# Side-chain replacements in a minibinder against a ParB/Srx family protein

The target is a ParB/Srx family N-terminal domain-containing protein from Bacillaceae.

Target sequence: MAFDYTNLKEYSLDIDELRNYFYKHYRLNFKYFDQWIDGWIKVFKNAEKDTAIQINNLKKTGFPDFEVYRQNVHFGRVTFKFNFIIEGAKDYVKNSNIKQKKIKANQFSEQIKWSKESGTTTHDINNPIFLTTLPMEDYMYVVIDGNHRLTKLLAKGATEVSCIDIHPMEIINHNILMFTIDKAIYAFMVEHKAFQQHLNLNIHPHEALFNSSNINNAFKKMNVG

Starting binder sequence: MKYSKEIQKIINERLKNEENFDKLAEFLRKQYGDEAEKIIKAIKKKVEKGEEFTEEELYYIFY

In silico complex, binder last:
């Protein structure tokens, strides 16, 4: 189904409420935690401004006819909707050497979030199931394309599912997320999980970990950080 | 992701510690499975020679 921009509301996040939520619920045992959260909030504020420009330009130039998968994420009272551009994901896969892999069906009841869908028209039933990292609630991954095919495969008792797992860096660096704010929130969620894991391992000095943060590198063109 | 030469040296020195390297290797195996062995070998080689890591290697060192 084509994305309907005529009903798109302008993005407006309660940044102060979001900051309070992350400070409490995304807490890390990290020497630079305060600077890290403040850095991300600055990234979000700048991304929100850039997103408003993107939306305004779309209103003026017209809306492209491409399919978007929307994934909700809840940060307390703040609800955020990711806009994954399916054609962007397909273009990336077509132009890359990424290989399909078999994923055990039971992962879709554990670590992989997906949506049961029936009766949905798709472009090509032979397309692989696309998923990517999105650490939210009890999940590590989300299906961004192929929920209808996945529904049918699981209903038929498939024990394995052919998937393409798109790396988070590629999600950020290609036109797979529609808006700058989508990329910023996505990058934060991926980085939080990675930092949580590496802090638990206690391998890296905190200075090195902080300098690896996307607040320092990933959004240079958006005047963030 | 880019790092200063000083940060690259700190990471390299920290990973020279066998316990630290083994922790990283075990993490990568758990996270990425058998695919991790190629990148683990590449990181180990760079640590032994004191060489700077590529952008891909740094990603796996921190993510």
């Amino acid at each position: 189904m084509a994305f309907d921009y005529t009903n798109l509301k302008e993005y407006s996040l309660d940044i102060d409420e979001l900051r309070n939520y992350f400070y409490k619920h995304y807490r890390l045992n990290f020497k630079y935690f305060d600077q890290w959260i403040d850095g991300w909030i600055k990234v979000f504020k700048n991304a929100e401004k850039d997103t408003a420009i993107q939306i305004n330009n779309l209103k003026k130039t017209g809306f492209p006819d491409f399919e978007v998968y929307r994934q909700n994420v809840h940060f307390g009272r703040v609800t955020f909707k990711f806009n994954f551009i399916i054609e962007g994901a397909k273009d990336y896969v077509k132009n890359s050497n990424i290989k399909q892999k078999k994923i055990k069906a039971n992962q879709f009841s554990e670590q992989i979030k997906w949506s049961k869908e029936s009766g949905t028209t798709t472009h090509d039933i032979n397309n692989p199931i696309f998923l990517t990292t999105l650490p939210m609630e009890d999940y590590m991954y989300v299906v961004i394309d192929g929920n209808h095919r996945l529904t049918k495969l699981l209903a038929k008792g498939a024990t394995e599912v052919s998937c393409i797992d798109i790396h988070p860096m590629e999600i950020i660096n290609h036109n797979i997320l529609m808006f700058t704010i989508d990329k910023a929130i996505y990058a934060f969620m991926v980085e939080h999980k990675a930092f949580q894991q590496h802090l638990n391992l206690n391998i890296h000095p905190h200075e090195a970990l902080f300098n690896s943060s996307n607040i320092n590198n990933a959004f240079k063109k958006m005047n963030v950080g | 992701m880019k790092y200063s030469k000083e940060i690259q040296k700190i990471i390299n020195e920290r990973l020279k510690n066998e316990e630290n390297f083994d922790k990283l290797a075990e993490f990568l195996r758990k996270q990425y499975g058998d695919e991790a062995e190629k990148i683990i070998k590449a990181i180990k080689k760079k640590v032994e020679k004191g060489e700077e890591f590529t952008e891909e290697e740094l990603y796996y060192i921190f993510y």

The binder has 63 residues, so every residue numbered above 100 belongs to the target. Each outcome reflects how a predictive model sees the interface, and neither structures nor outcomes are laboratory measurements.

The site centers on the target's N202–P205 loop and its flanking helices. Binder helix 1 lies against this loop and A208, while helix 2 meets Q197, H198, L201 and I203. Helix 4 and the final residue span a surface from H167 and M169 to L209 and S212. Each mutant is made from the current lead, the best design so far, and compared with it.

1. F62→H changes a helix 4 ring that rests against target H204, A208, L209 and S212, in a residue whose backbone hydrogen-bonds to H198. The replacement is predicted to weaken the interaction. The model cannot place the mutant reliably. Histidine may be too polar for the surface formed by A208 and L209.

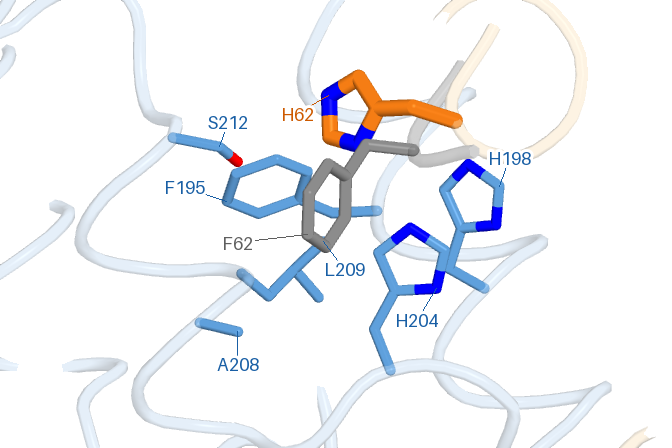
F62→H, with the old side chain gray, the new one orange, and target residues including H204, A208 and L209 blue. Only one of the repeated predictions is pictured each time, with dashes for its possible hydrogen bonds; the description keeps to bonds found in a majority of the models.

2. Q31→L removes a helix 2 amide that only grazes target M140 and Q197. Predicted binding goes down. No dependable arrangement of the complex emerges, and the glutamine's slight contacts do not explain the loss.

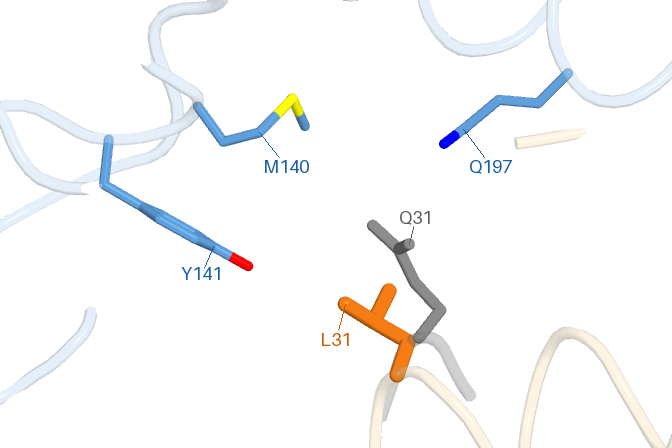
Q31→L overlaid on the earlier design's pose, near target M140, Y141 and Q197.

3. Y3→F takes the hydroxyl from an N-terminal loop residue lying against target N211 and S212. Given this replacement, the binder is expected to bind less well. Its position on the target becomes uncertain. A hydroxyl plausibly suits these two polar neighbors better than a bare ring edge does.

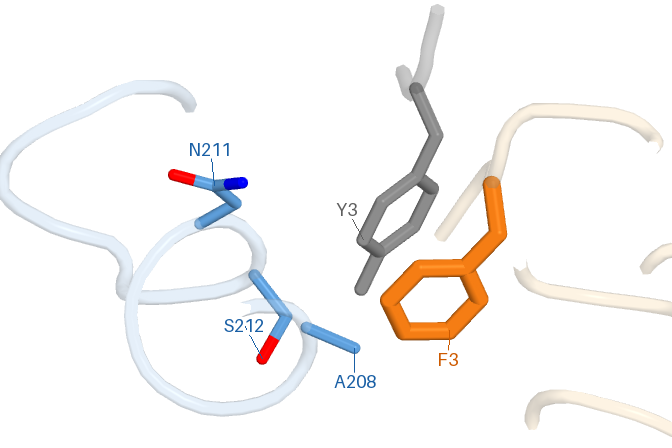
Y3→F beside target A208, N211 and S212.

4. F27→W enlarges a helix 2 ring that touches target Q197, H198 and L201. In the model, this mutant engages the target less strongly than the current lead does. It has no well-defined placement, perhaps because the larger indole does not fit against the target helix.

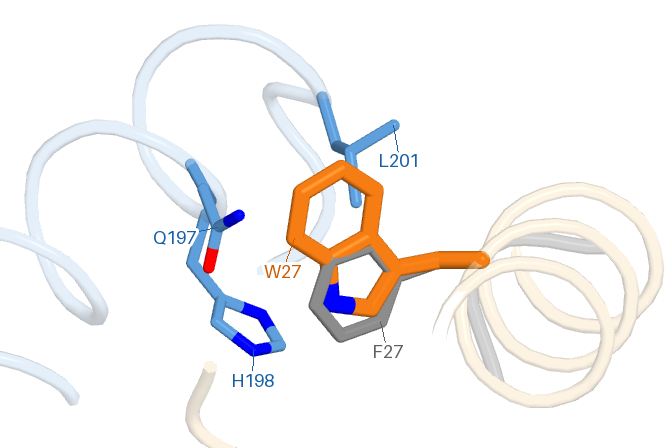
F27→W overlaid on the earlier design's pose, with target Q197, H198 and L201.

5. Y59→L puts a branched aliphatic side chain in place of a helix 4 ring contacting target H167 and M169. The replacement compromises predicted affinity. The modelled complex is too uncertain to show new contacts, but leucine may lack the reach or shape to cover this patch.

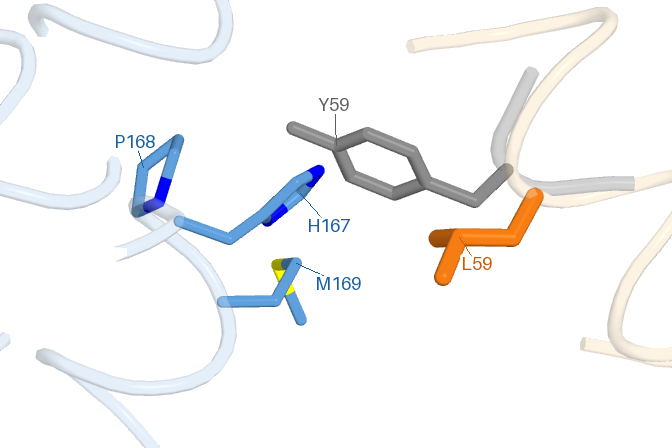
Y59→L beside target H167, P168 and M169.

6. F62→S exchanges the ring lying against target H204, A208, L209 and S212 for a small polar group. The model suggests that affinity ends up lower, so the starting design remains the lead. As with histidine, no reliable binding position is found, which is consistent with a need for nonpolar bulk here.

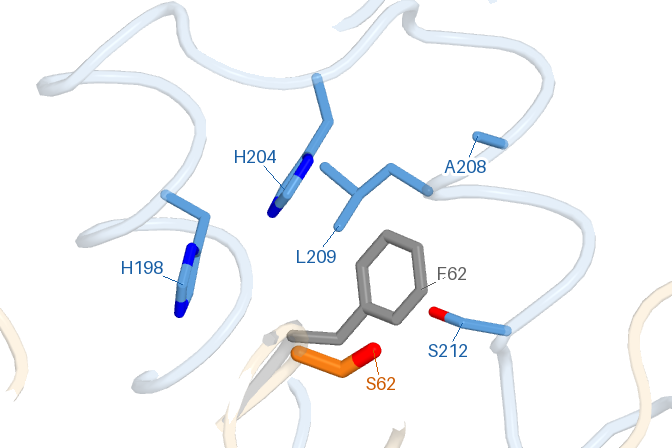
F62→S overlaid on the earlier design's pose, among target H204, A208, L209 and S212.

7. R14→N shortens a helix 1 residue that hydrogen-bonds to the backbone of target N202 and I203 and touches I203 and P205. The predicted effect is a stronger interaction, and the mutant becomes the current lead. N14 keeps the I203 bond and the P205 contact, while binder K23 gains a hydrogen bond to the backbone of target L201. A compact, neutral amide may let both binder helices settle more favorably around the loop.

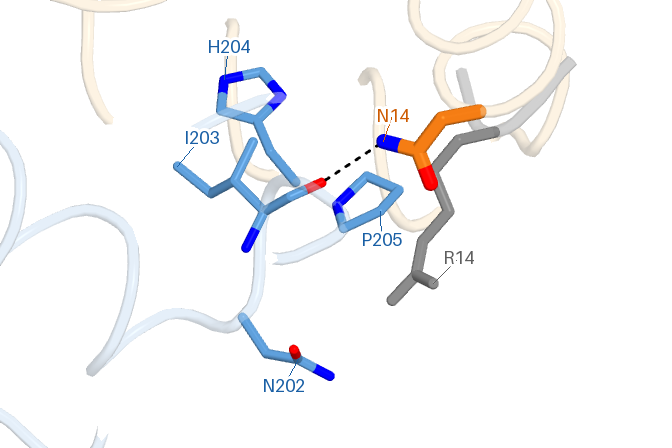
R14→N beside target N202, I203, H204 and P205.

8. Y59→M substitutes a flexible thioether for a ring that, in the current lead, touches target M169. Predicted binding goes up sharply, and the replacement is carried forward with N14. M59 contacts target H167, M169 and E170. Elsewhere, the backbone of binder Q31 hydrogen-bonds to target Y141, binder Y32 hydrogen-bonds to H167, and binder E35 meets K101. Unbranched methionine probably follows this surface better than tyrosine or leucine, allowing a broader interface to form.

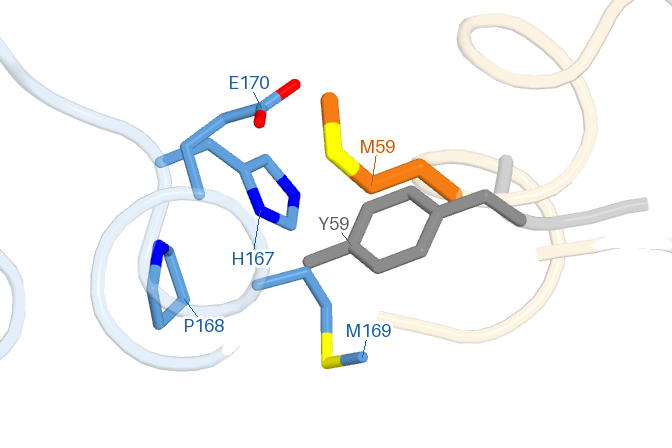
Y59→M beside target H167, P168, M169 and E170.

9. F62→Y adds a hydroxyl to the ring now contacting target H204, L209 and S212. With this replacement, the binder is expected to bind far worse. Y62 retains those contacts and the backbone bond to H198. However, binder Y63 loses its hydrogen bond to the S212 backbone, and binder E35 trades packing against K101 for a salt bridge. These shifts do not clearly account for so large a loss, although all the mutants at position 62 suggest that polar groups are poorly tolerated.

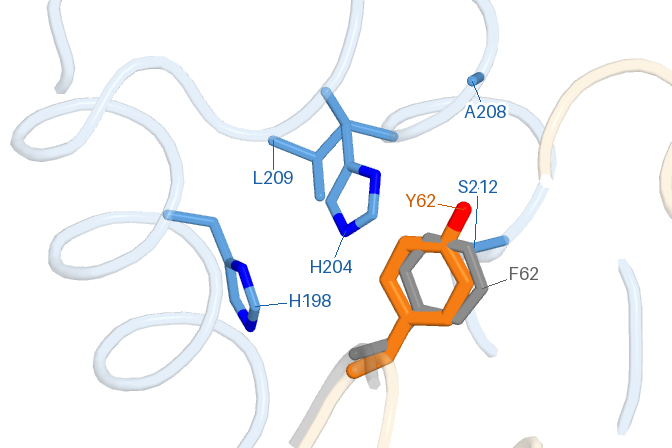
F62→Y among target H198, H204, L209 and S212.

10. N14→E puts a longer, acidic side chain in place of the amide that bonds to the target's I203 backbone and touches P205. The modelled mutant engages the target much less strongly than the current lead does. E14 still touches P205 but loses the hydrogen bond, possibly because a carboxylate cannot donate one to a backbone carbonyl. Binder E35 forms a salt bridge with target K101 but also approaches the like-charged D165.

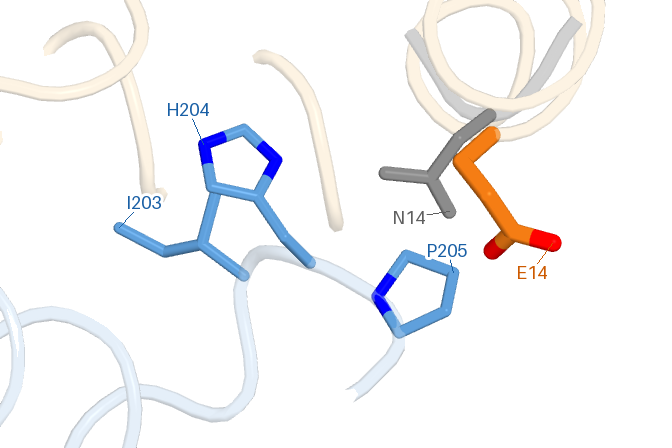
N14→E beside target I203, H204 and P205.

11. K23→D reverses the charge of a helix 2 residue that lies along target L201 and I203 and hydrogen-bonds to the L201 backbone. The replacement reduces computed affinity. D23 touches both residues but lacks the bond, which is the likely cost of losing lysine's long reach and donor group. New contacts from binder Q31 to target T133 and Y141, and a salt bridge from E35 to K101, do not compensate.

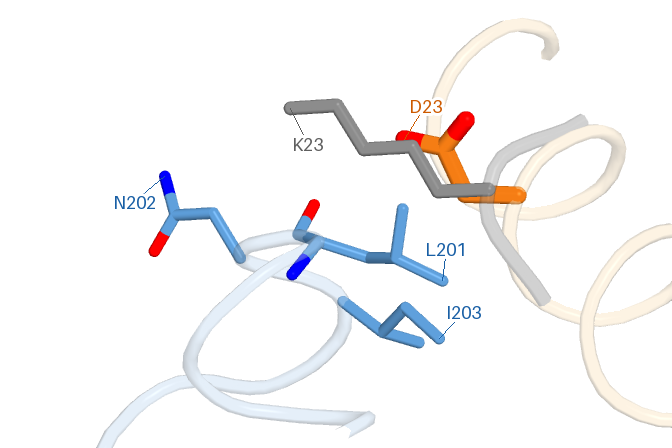
K23→D beside target L201, N202 and I203.

12. Y32→K replaces a helix 2 tyrosine that both leans on target H167 and hydrogen-bonds to it. The model puts affinity far lower than before. K32 leaves H167 for a salt bridge with target D165. The backbone of binder I61 gains a bond to H198, while binder E35 loses its packing against K101. The new charge pair appears to be a poor substitute for tyrosine's hold on the histidine.

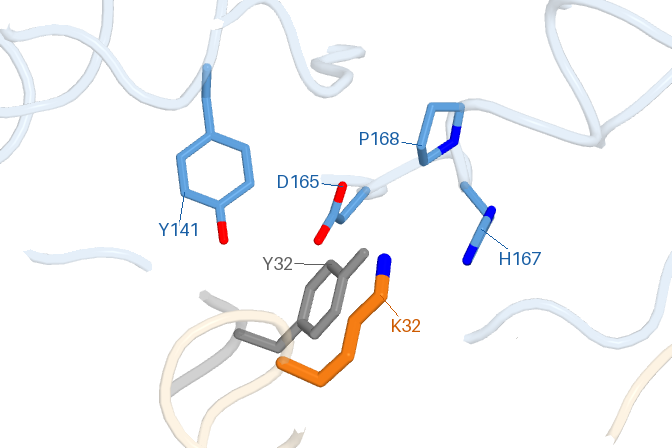
Y32→K near target Y141, D165 and H167.

13. F27→H introduces a smaller, more polar ring where phenylalanine touches target Q197 and H198. The replacement leaves the predicted interaction essentially alone, and the lead keeps F27. H27 contacts only Q197, and binder F62 loses its backbone bond to H198. This position seems to accept a smaller ring more readily than the bulky tryptophan, although that was tested in the starting design.

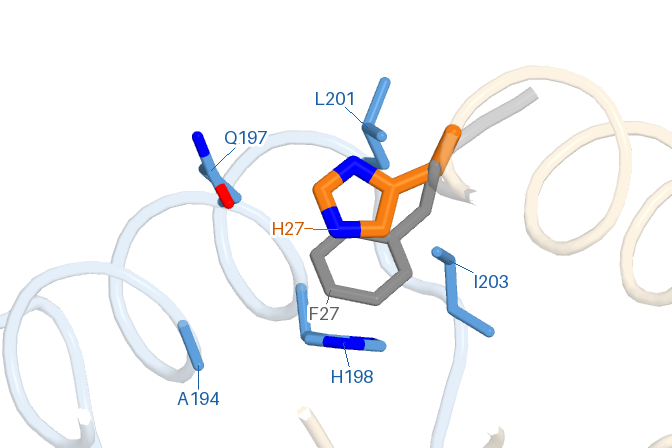
F27→H near target Q197, H198 and L201.

14. Y63→F removes the hydroxyl from the binder's last residue, which touches target M169, E191, A194 and F195 and hydrogen-bonds to E191, N214 and the S212 backbone. Predicted binding goes up, and F63 joins N14 and M59 in the current lead. The hydrogen bonds disappear, but the ring keeps its packing partners and adds S212. Binder Y3 gains contact with N211, and Q31 bonds to T133 and touches M140. The tyrosine's bonds may not have repaid the cost of stripping water from a hydroxyl in a partly nonpolar pocket.

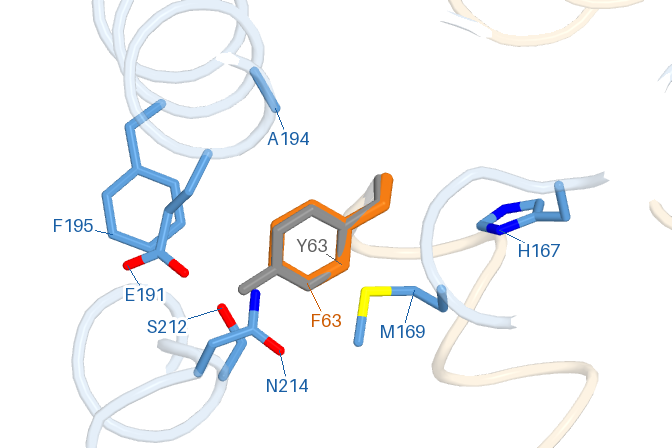
Y63→F among target M169, E191, A194, F195, S212 and N214.

15. F27→Y adds a hydroxyl to the ring resting on target Q197 and H198. The binder is expected to bind about as well as before, and the lead is unchanged. Y27 keeps both contacts, binder L24 meets target I203, and the Y32 backbone bonds to K101. The added hydroxyl finds no bonding partner on the target, which may be why it matters little.

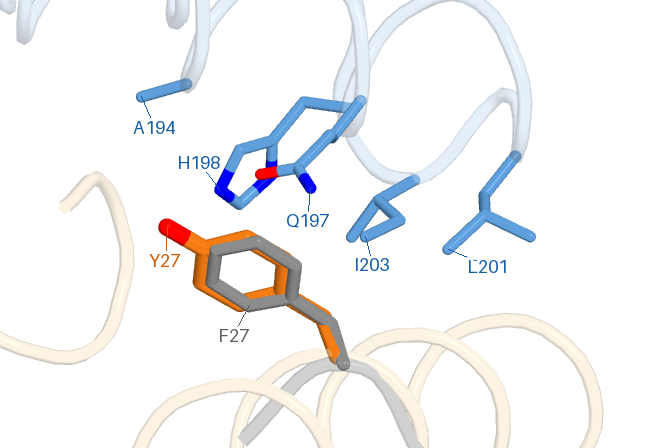
F27→Y near target Q197, H198 and I203.

16. Y32→E places an acid where tyrosine contacts and hydrogen-bonds to target H167. This mutant is predicted to engage the target less strongly than the current lead does. E32 only brushes H167, and binder Q31 loses its bond to T133 and its packing against M140 and Y141. Binder F27 gains contact with I203 and the I61 backbone bonds to H198, without making up the difference. Y32 may therefore help hold its neighbor against the target.

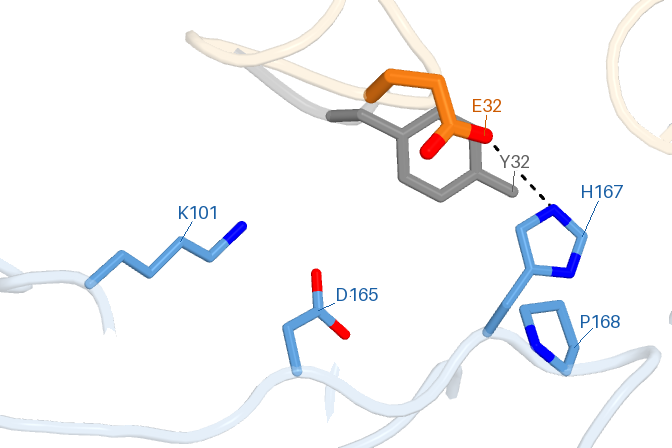
Y32→E near target K101, D165 and H167.

17. N14→K puts a long, positively charged side chain in place of the amide that bonds to the target's I203 backbone and meets P205. The replacement severely compromises predicted affinity. The model finds no trustworthy placement for the mutant. Since lysine and arginine can both donate hydrogen bonds, asparagine's advantage probably also involves its short length or neutrality.

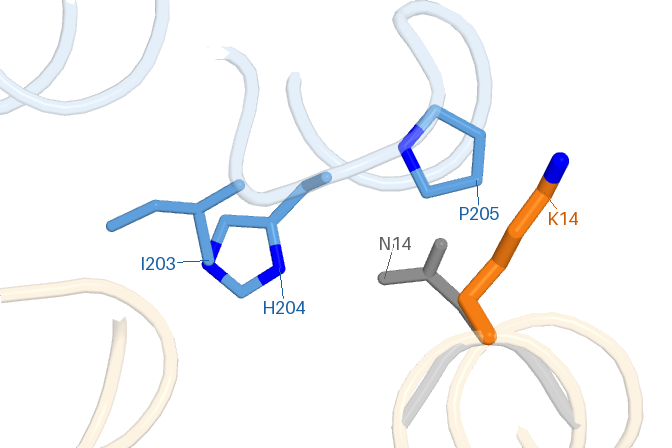
N14→K overlaid on the earlier design's pose, beside target I203, H204 and P205.

18. Y32→F keeps the ring but removes the hydroxyl of the residue that rests on target H167 and bonds to it. The model suggests that affinity is left far lower. F32 makes no lasting contact with the target, and binder Q31 loses its bonds to T133 and Y141 and its contact with M140. Binder F63 gains contact with P168 and a backbone bond to H198, which does not offset this. The hydroxyl appears to anchor this end of helix 2.

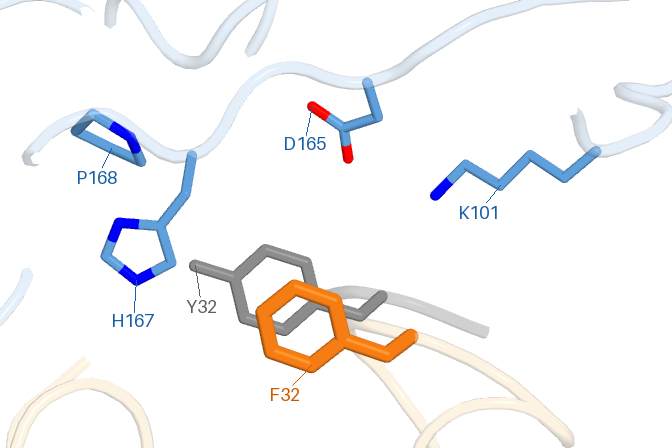
Y32→F near target K101, D165, H167 and P168.

The best design overall is mutant 14, which carries R14→N, Y59→M and Y63→F. It is predicted to bind far better than the starting design, and its interface is modelled with confidence.

Final binder sequence: MKYSKEIQKIINENLKNEENFDKLAEFLRKQYGDEAEKIIKAIKKKVEKGEEFTEEELMYIFF

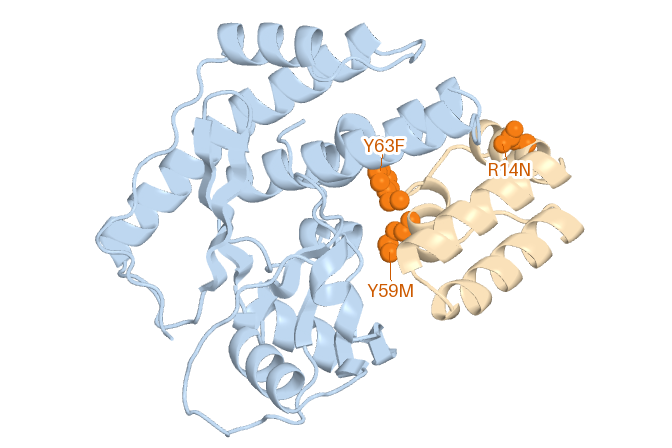
The final complex, with the target pale blue, the binder pale orange, and side chains that differ from the start as orange spheres.

Against this target, the predictions favor a nonpolar cluster at the binder's C terminus. Flexible methionine at 59 covers target H167, M169 and E170 and fares better than tyrosine, whereas leucine fares worse. Phenylalanine at 62 suits H204, A208, L209 and S212, where histidine, serine and tyrosine are all disfavored. Phenylalanine also outperforms tyrosine at 63, against M169, A194 and F195.

Around this cluster, the predictions favor well-placed hydrogen bonds: a short amide at binder position 14 for the I203 backbone, lysine at 23 for the L201 backbone, and tyrosine at 32 for H167. They also favor keeping binder Y3 and Q31 over the less polar alternatives tried. Position 27 accepts phenylalanine, histidine or tyrosine.

The changes to avoid, on these predictions, are tryptophan at 27, charged residues at 14 or 32, aspartate at 23, and loss of the hydroxyl at 32. Each ring hydroxyl has to be judged by its surroundings: it is favored at 3 and 32, makes little difference at 27, and is disfavored at 62 and 63.